# Editing a nanobody against a MarR family regulator

The target was a DNA-binding MarR family transcriptional regulator from Alphaproteobacteria: MTSAASTPAYVLDEQIGFILRQVSQRHTTIFMTLMGEDLTPTQWAALAKLHQLGPLSQNLLGRHTAMDAATIKGVVDRLTKRGLTATSPDPDDGRRLLVALTPEGEAMVERCLPRAIAITEETLKELSAAERATLTALLQKML

The starting binder was a 113-residue nanobody: DVQLQASGGGSVQAGGSLRLSCVASQNISGAPVVGWYRQVPGSQRERVALIYLGRISYAGSVEGRFTISRDNAKNSIYLQMNNLKPEDSAVYYCRADGDKDYWGQGTQVTVSS

A model of the two together, with the target as the first chain:
């Protein structure tokens, strides 16, 4: 009978997927504690991208925030209901929506940017500056 | 795919002017968003001047000094930059929104005091 020693040992606590899930959960907890304003990480990502790039088609906003079509639609619908974004049909393609921040949305992003910075600092607080640079580079390499 | 070619950057003294041009390889008259962005080292690329749905938007830091325009017949987008300041120094990128996101290669603007 082939022993377990001929198969590489599987230790769940050492698996990258398990570690990433736990780190992501810790980040989300920190985010929800520090951000306020009843914003989720995906809602914040959409607002921040619109603040950076200006108006985007809904599909491009999804690509810039790594959200599929159904997810970005739900996020935009919720942000628009709160008056933080506005959508307009593309006159050249009536099925394409252009999403932009409202003045209230611009103000929300600017008010929340210091909190977003604080979330990053708290998430990474156990890492030195060199370790943060290395972690970021390695994670980007994996994308 | 659409290719965007940016040009017109250079070095100027504070208070000077530059005109940036961006020429597309294909018709971009249907692009819902076109415009100019800029990036300094260590920062993300940020909006400067956009044309979208017949409206024009400027970053607050450039309002009154920069003017964006487009010439659909020439597939071109322009940025007239007047009264330049050292903090305007950056690589400037043009962009057009289409079936995907198209960016120019960038043109360096350097404003010395």
């Amino acid at each position: 009978m082939t022993s377990a020693a001929s198969t590489p040992a599987y230790v769940l606590d050492e698996q990258i997927g398990f570690i990433l899930r736990q780190v992501s959960q810790r980040h989300t907890t920190i985010f929800m504690t520090l951000m306020g304003e009843d914003l989720t990480p995906t809602q914040w990502a959409a607002l921040a991208k619109l603040h950076q790039l200006g108006p985007l088609s809904q599909n491009l906003l999804g690509r810039h925030t790594a959200m599929d079509a159904a997810t970005i639609k739900g996020v935009v619908d919720r942000l628009t209901k709160r008056g933080l974004t506005a959508t307009s049909p593309d006159p050249d393609d009536g099925r394409r929506l252009l999403v932009a921040l409202t003045p209230e949305g611009e103000a929300m992003v600017e008010r929340c940017l210091p909190r977003a910075i604080a979330i990053t600092e708290e998430t990474l607080k156990e890492l030195s500056a060199a370790e943060r640079a290395t972690l970021t580079a390695l994670l980007q390499k994996m994308l | 795919d659409v290719q965007l070619q940016a040009s017109g950057g250079g070095s100027v003294q504070a208070g000077g002017s530059l005109r940036l041009s961006c020429v597309a390889s294909q018709n971009i008259s249907g692009a819902p968003v076109v415009g100019w962005y800029r990036q300094v080292p260590g920062s993300q690329r940020e909006r400067v001047a956009l044309i979208y749905l017949g409206r024009i938007s400027y970053a607050g830091s450039v309002e009154g000094r920069f003017t964006i325009s487009r010439d659909n017949a020439k597939n071109s987008i322009y940025l007239q930059m007047n009264n330049l300041k050292p903090e305007d120094s950056a690589v400037y990128y043009c962009r057009a929104d289409g079936d995907k996101d198209y960016w120019g290669q960038g043109t360096q603007v350097t404003v010395s005091s």

Residues are numbered sequentially along each chain, without an antibody numbering scheme. Every structure and binding effect described here was computed, and none was measured.

The site ran from the target's helical His51–Leu53, through a loop at Gly54–Ser57, into a helix bearing Leu60 and Arg63. Beside it lay strand residues Leu98 and Ala100 and a charged loop spanning Asp90–Arg96. The nanobody's framework gripped the target's His51–Gly54, CDR1 and CDR2 lay over Pro55, Pro91 and Leu98, and CDR3 reached Leu60 and Arg96. The starting design served as the first lead.

## 1. P32A and V33Y

This CDR1 pair ranked far lower than the current lead. Binder Pro32 had rested against target Asp90, and Val33 against Pro55 and Leu98. The variant could not be placed reliably. Tyrosine may have been too bulky, or alanine may have loosened the loop, but the effects could not be separated.

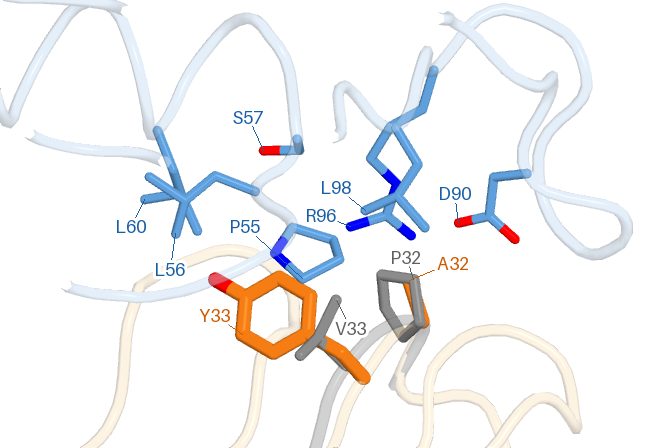
V33Y and P32A laid onto the earlier pose near target Pro55, Asp90 and Leu98, with old side chains gray, new ones orange and target residues blue. Only one of the repeated predictions is pictured each time, with dashes for its possible hydrogen bonds; the text goes by what most predictions agree on, which may be fewer bonds.

## 2. R95M

With R95M in CDR3, predicted binding was much worse. Binder Arg95 had only grazed target Pro55, Leu56 and Leu60, and methionine left the pose uncertain. Although those neighbors are nonpolar, arginine's charged, hydrogen-bonding tip may have mattered more than its light contacts suggested.

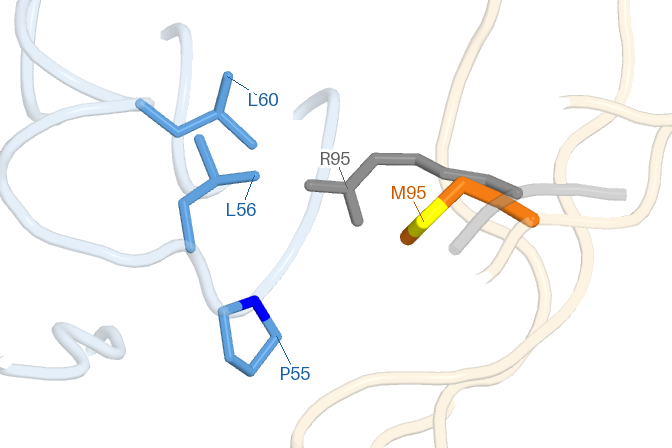
R95M beside target Pro55, Leu56 and Leu60.

## 3. R55M

The CDR2 edit R55M ranked far lower. Binder Arg55 had no persistent contact with the target, yet replacing it left no dependable model of the complex. The contacts did not explain this loss.

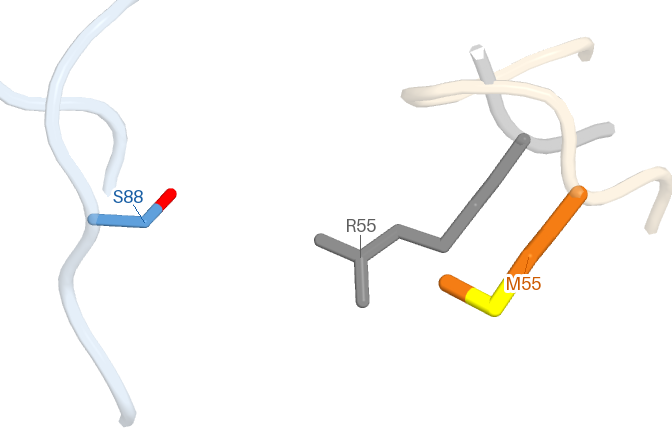
R55M with target Ser88.

## 4. S29L and L50K

Together, S29L in CDR1 and L50K in CDR2 were predicted to bind much worse. Binder Ser29 had no lasting target contact, while Leu50 brushed target Leu53, Gly54 and Pro55. No clear binding mode emerged. Burying lysine's charge against that uncharged patch could be costly, though S29L may also have contributed.

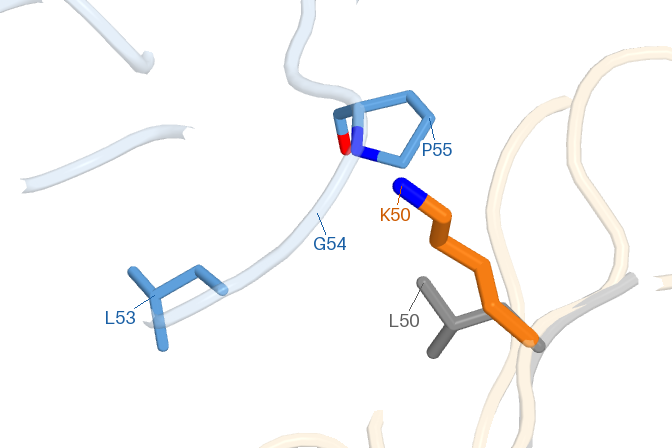
L50K laid onto the earlier pose beside target Leu53, Gly54 and Pro55.

## 5. G30H and D97F

The design combining G30H and D97F fell far below the current lead. Binder Gly30 in CDR1 had skimmed target Asp92, and Asp97 in CDR3 had skimmed Leu56, Ser57 and Leu60. The variant's placement was unreliable. Either new ring might have crowded the interface or reshaped its loop.

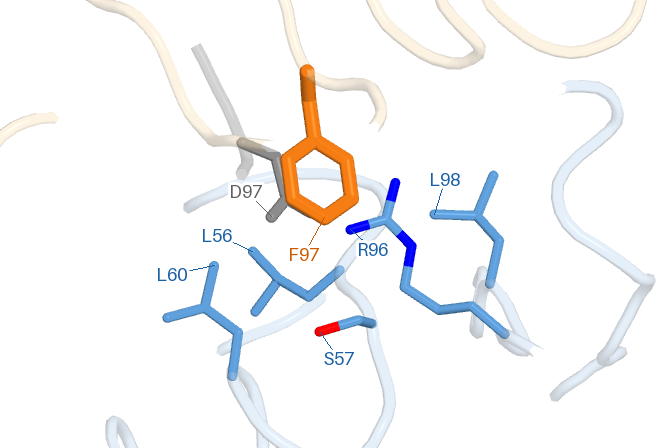
D97F among target Leu56, Ser57, Leu60, Arg96 and Leu98.

## 6. L53P and R95K

Pairing L53P in CDR2 with R95K in CDR3 gave a far lower rank. Binder Leu53 had packed against target Pro91 and Leu98, whereas proline reached only Pro91. Lys95 lost arginine's faint contacts. Hydrogen bonds to target Arg96 and His64 also disappeared, as did packing against Gly54, although binder Gln44 gained a hydrogen bond to Gln52. Keeping a positive charge at position 95 was not enough for this pair.

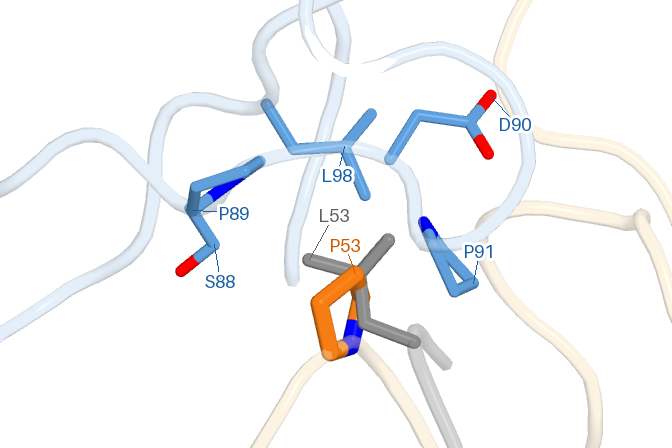
L53P near target Asp90, Pro91 and Leu98.

## 7. G98Q and D99G

These neighboring CDR3 edits ranked higher. Gln98 made no stable target contact, giving up the backbone hydrogen bond from Gly98 to target Arg96. Gly99 lightly touched Arg96, where Asp99 had grazed both it and Arg63.

The gains appeared elsewhere. Binder Arg95 now hydrogen-bonded to the backbone of target Leu53 and Pro55, and Tyr52 reached Ala100. Meanwhile, binder Val33 left Pro55 and Leu98, and binder Leu53 left Leu98. Moving the flexible glycine along by one position may have let CDR3 settle differently. Both edits were carried into the new lead.

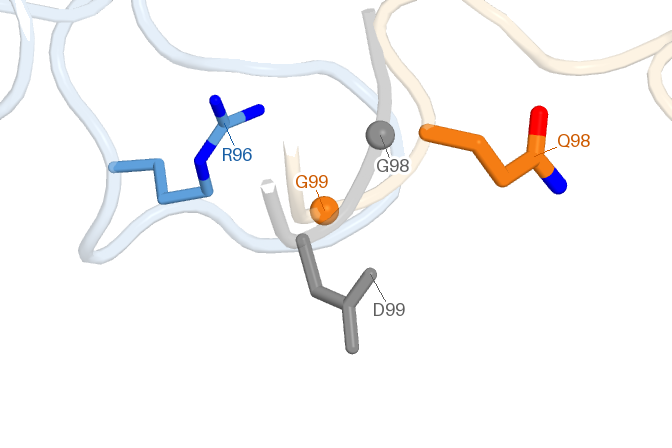
G98Q and D99G near target Arg96, with the old binder laid onto the new pose.

## 8. Y52F

Y52F in CDR2 was predicted to bind better. Phenylalanine covered the same target residues as tyrosine: Pro55, Leu98 and Ala100. That patch is nonpolar, so removing the hydroxyl probably spared the cost of stripping water from a polar group while preserving the ring's fit. Phe52 joined the current lead.

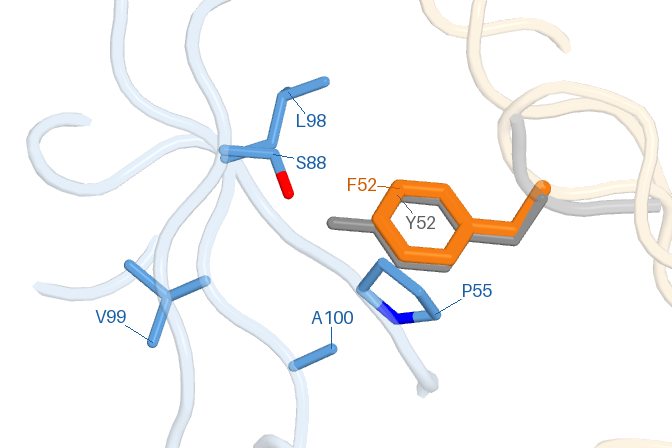
Y52F beside target Pro55, Leu98 and Ala100.

## 9. Q98K and K100D

The rank rose with Q98K and K100D in CDR3. Where Gln98 had found no partner, Lys98 formed a salt bridge with target Asp92. Binder Lys100 had hovered near the like-charged target Arg96, whereas Asp100 paired with Arg63. Matching charges plausibly outweighed a newly close approach between binder Asp97 and target Asp90, both negative. Neither edit was tested alone, and both were kept.

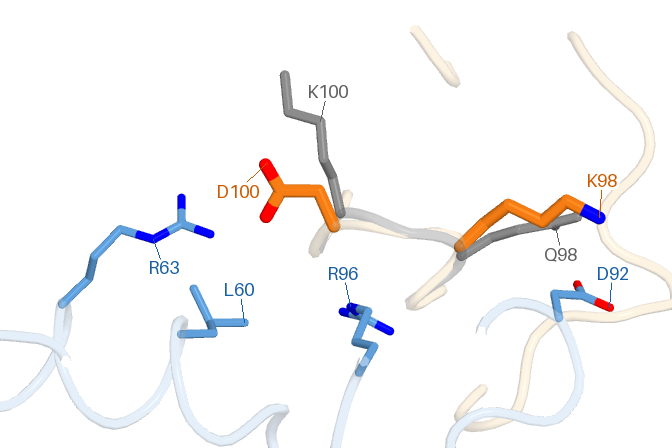
Q98K and K100D with target Arg63, Asp92 and Arg96.

## 10. R95Y and D97Y

Placing tyrosines at these CDR3 positions made predicted binding much worse. In the current lead, binder Arg95 bonded to the backbone of target Leu53 and Pro55, and Asp97 formed a salt bridge with Arg96. The variant had no trustworthy pose. Removing the acid near target Asp90 apparently could not offset the loss of charged partners or the added bulk.

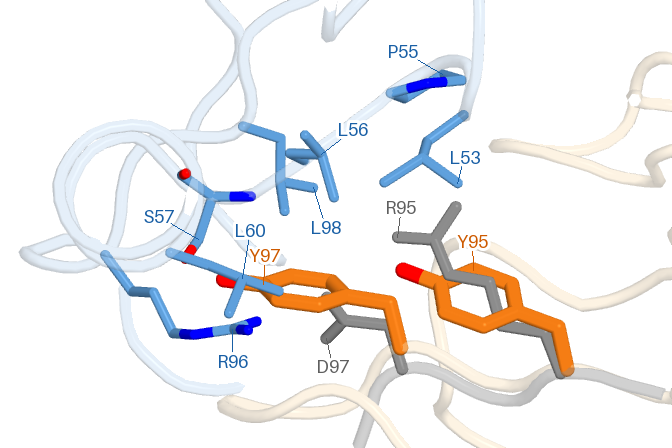
R95Y and D97Y laid onto the earlier pose near target Leu53, Pro55 and Arg96.

## 11. R95W and D100F

This CDR3 pair ranked far lower. It replaced both the arginine that bonded to the target backbone and the aspartate that paired with target Arg63, and the binder's position became uncertain. Tryptophan cannot reproduce arginine's spread of hydrogen-bond donors, and phenylalanine cannot form a salt bridge, so either edit could have hurt.

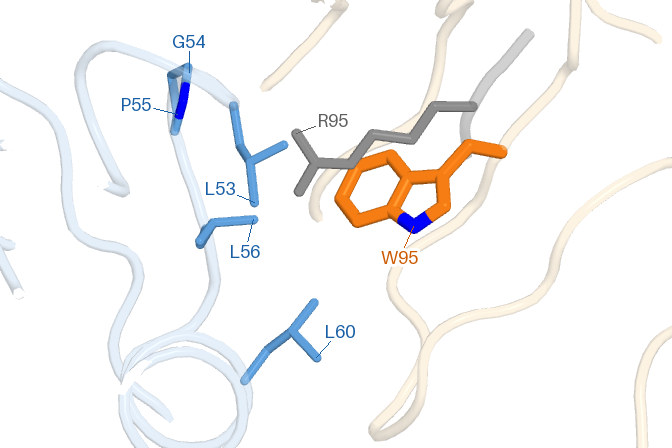
R95W beside target Leu53, Gly54, Pro55 and Leu60.

## 12. K98N and D101W

The design with K98N and D101W in CDR3 was predicted to bind far worse. Shorter, neutral Asn98 merely brushed target Asp92 and Arg96, losing lysine's salt bridge. Trp101 lay against target Leu60 as aspartate had, gaining no new partner. Binder Asp97 no longer sat close to target Asp90, but this brought no rescue. The lost bridge was a plausible cause, though tryptophan's bulk could not be excluded.

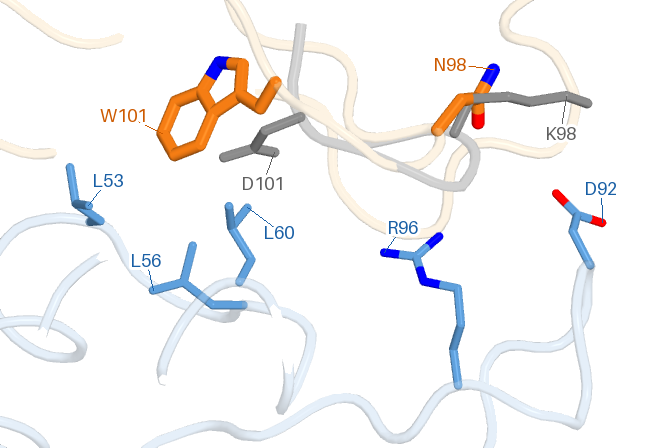
K98N and D101W near target Leu60, Asp92 and Arg96.

## 13. F52L

On its own, F52L in CDR2 lowered the rank sharply. Leucine kept target Pro55 but lost Leu98 and Ala100. Binder Leu53 picked up Leu98, while Arg47 stopped packing against His51 and binder Lys98 lost its bridge to Asp92. With Y52F, this suggested that the patch needed the breadth of an aromatic ring as well as nonpolar character.

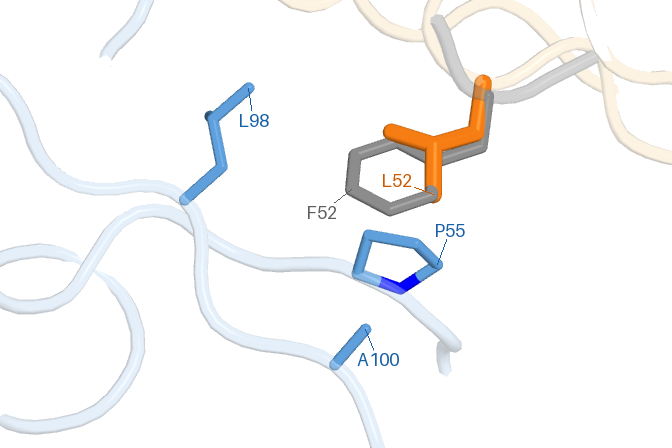
F52L beside target Pro55, Leu98 and Ala100.

## 14. L53I and D101G

Predicted binding was much worse with L53I in CDR2 and D101G in CDR3. Ile53 left target Pro91 and only grazed Ser88, while Gly101 retained little contact with Leu60. Binder Val33 and Leu50 gained packing around target Pro55, but Arg47 lost its packing along His51–Leu53. The binder seemed to have shifted at the expense of its framework grip.

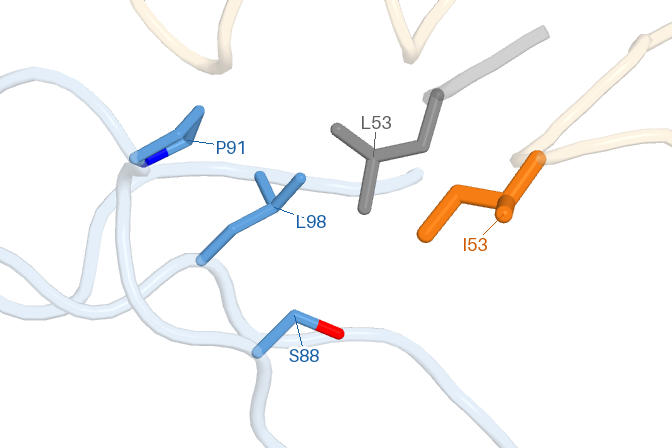
L53I near target Ser88, Pro91 and Leu98.

## 15. L53I and D97S

L53I, this time with D97S in CDR3, ranked far below the current lead. Ile53 kept the contact with target Pro91, which binder Pro32 now also touched. Ser97 lost both the unfavorable approach to target Asp90 and the salt bridge with Arg96. The bridge may have been worth more than the repulsion cost, but isoleucine, which branches closer to the backbone than leucine, was never tested alone.

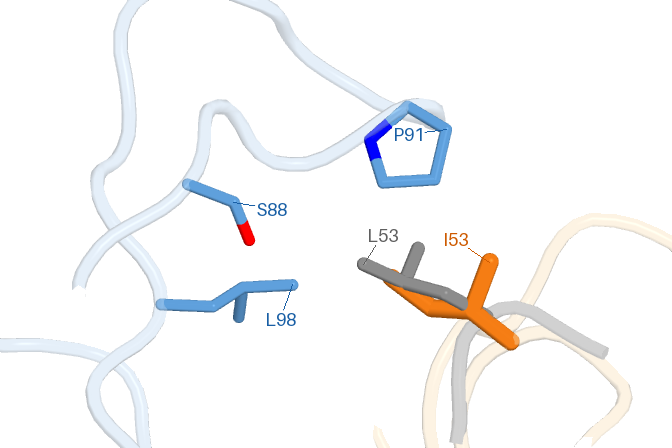
L53I with target Ser88, Pro91 and Leu98.

## The final design

Design 9 was the best overall: DVQLQASGGGSVQAGGSLRLSCVASQNISGAPVVGWYRQVPGSQRERVALIFLGRISYAGSVEGRFTISRDNAKNSIYLQMNNLKPEDSAVYYCRADKGDDYWGQGTQVTVSS

It differed from the start by Y52F, G98K, D99G and K100D. It ranked far higher than the start, and its interface was modelled with confidence.

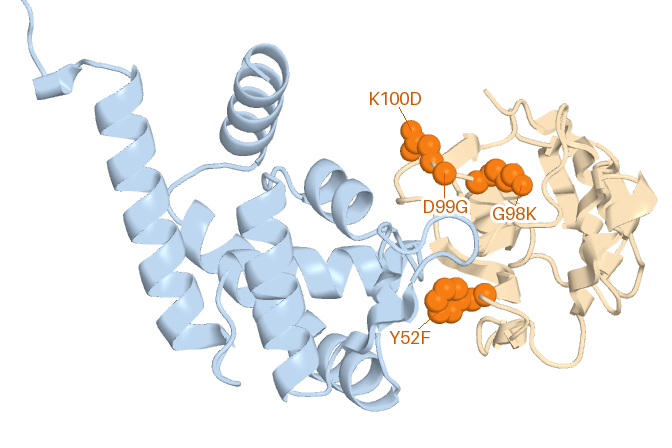
The final complex, with the target pale blue, the binder pale orange and side chains that differ from the start as orange spheres.

## What the predictions favor

The models favored a framework grip on target His51–Gly54 through binder Tyr37, Gln44, Arg45, Arg47 and Trp103, with Arg47 also paired to Glu106. These positions were never edited, so their importance was inferred from contacts alone.

The clearest preference was at binder position 52, where phenylalanine on target Pro55, Leu98 and Ala100 outranked both tyrosine and leucine. Nearby, binder Leu53 covered Pro91, and Pro32 covered Leu98.

In CDR3, the predictions favored Arg95 for bonding to the target backbone, a flexible Gly99, and complementary charges: binder Asp97 to target Arg96, Lys98 to Asp92, and Asp100 to Arg63. Binder Asp101 rested on Leu60. Much of this evidence came from paired edits, so it supported the arrangement more firmly than any single residue.

The predictions argued against replacing binder Arg95, trading CDR3 charges for bulky rings, or shrinking the ring at position 52. Light or absent contact was also no guarantee that a residue could be changed freely, as binder Arg55 showed.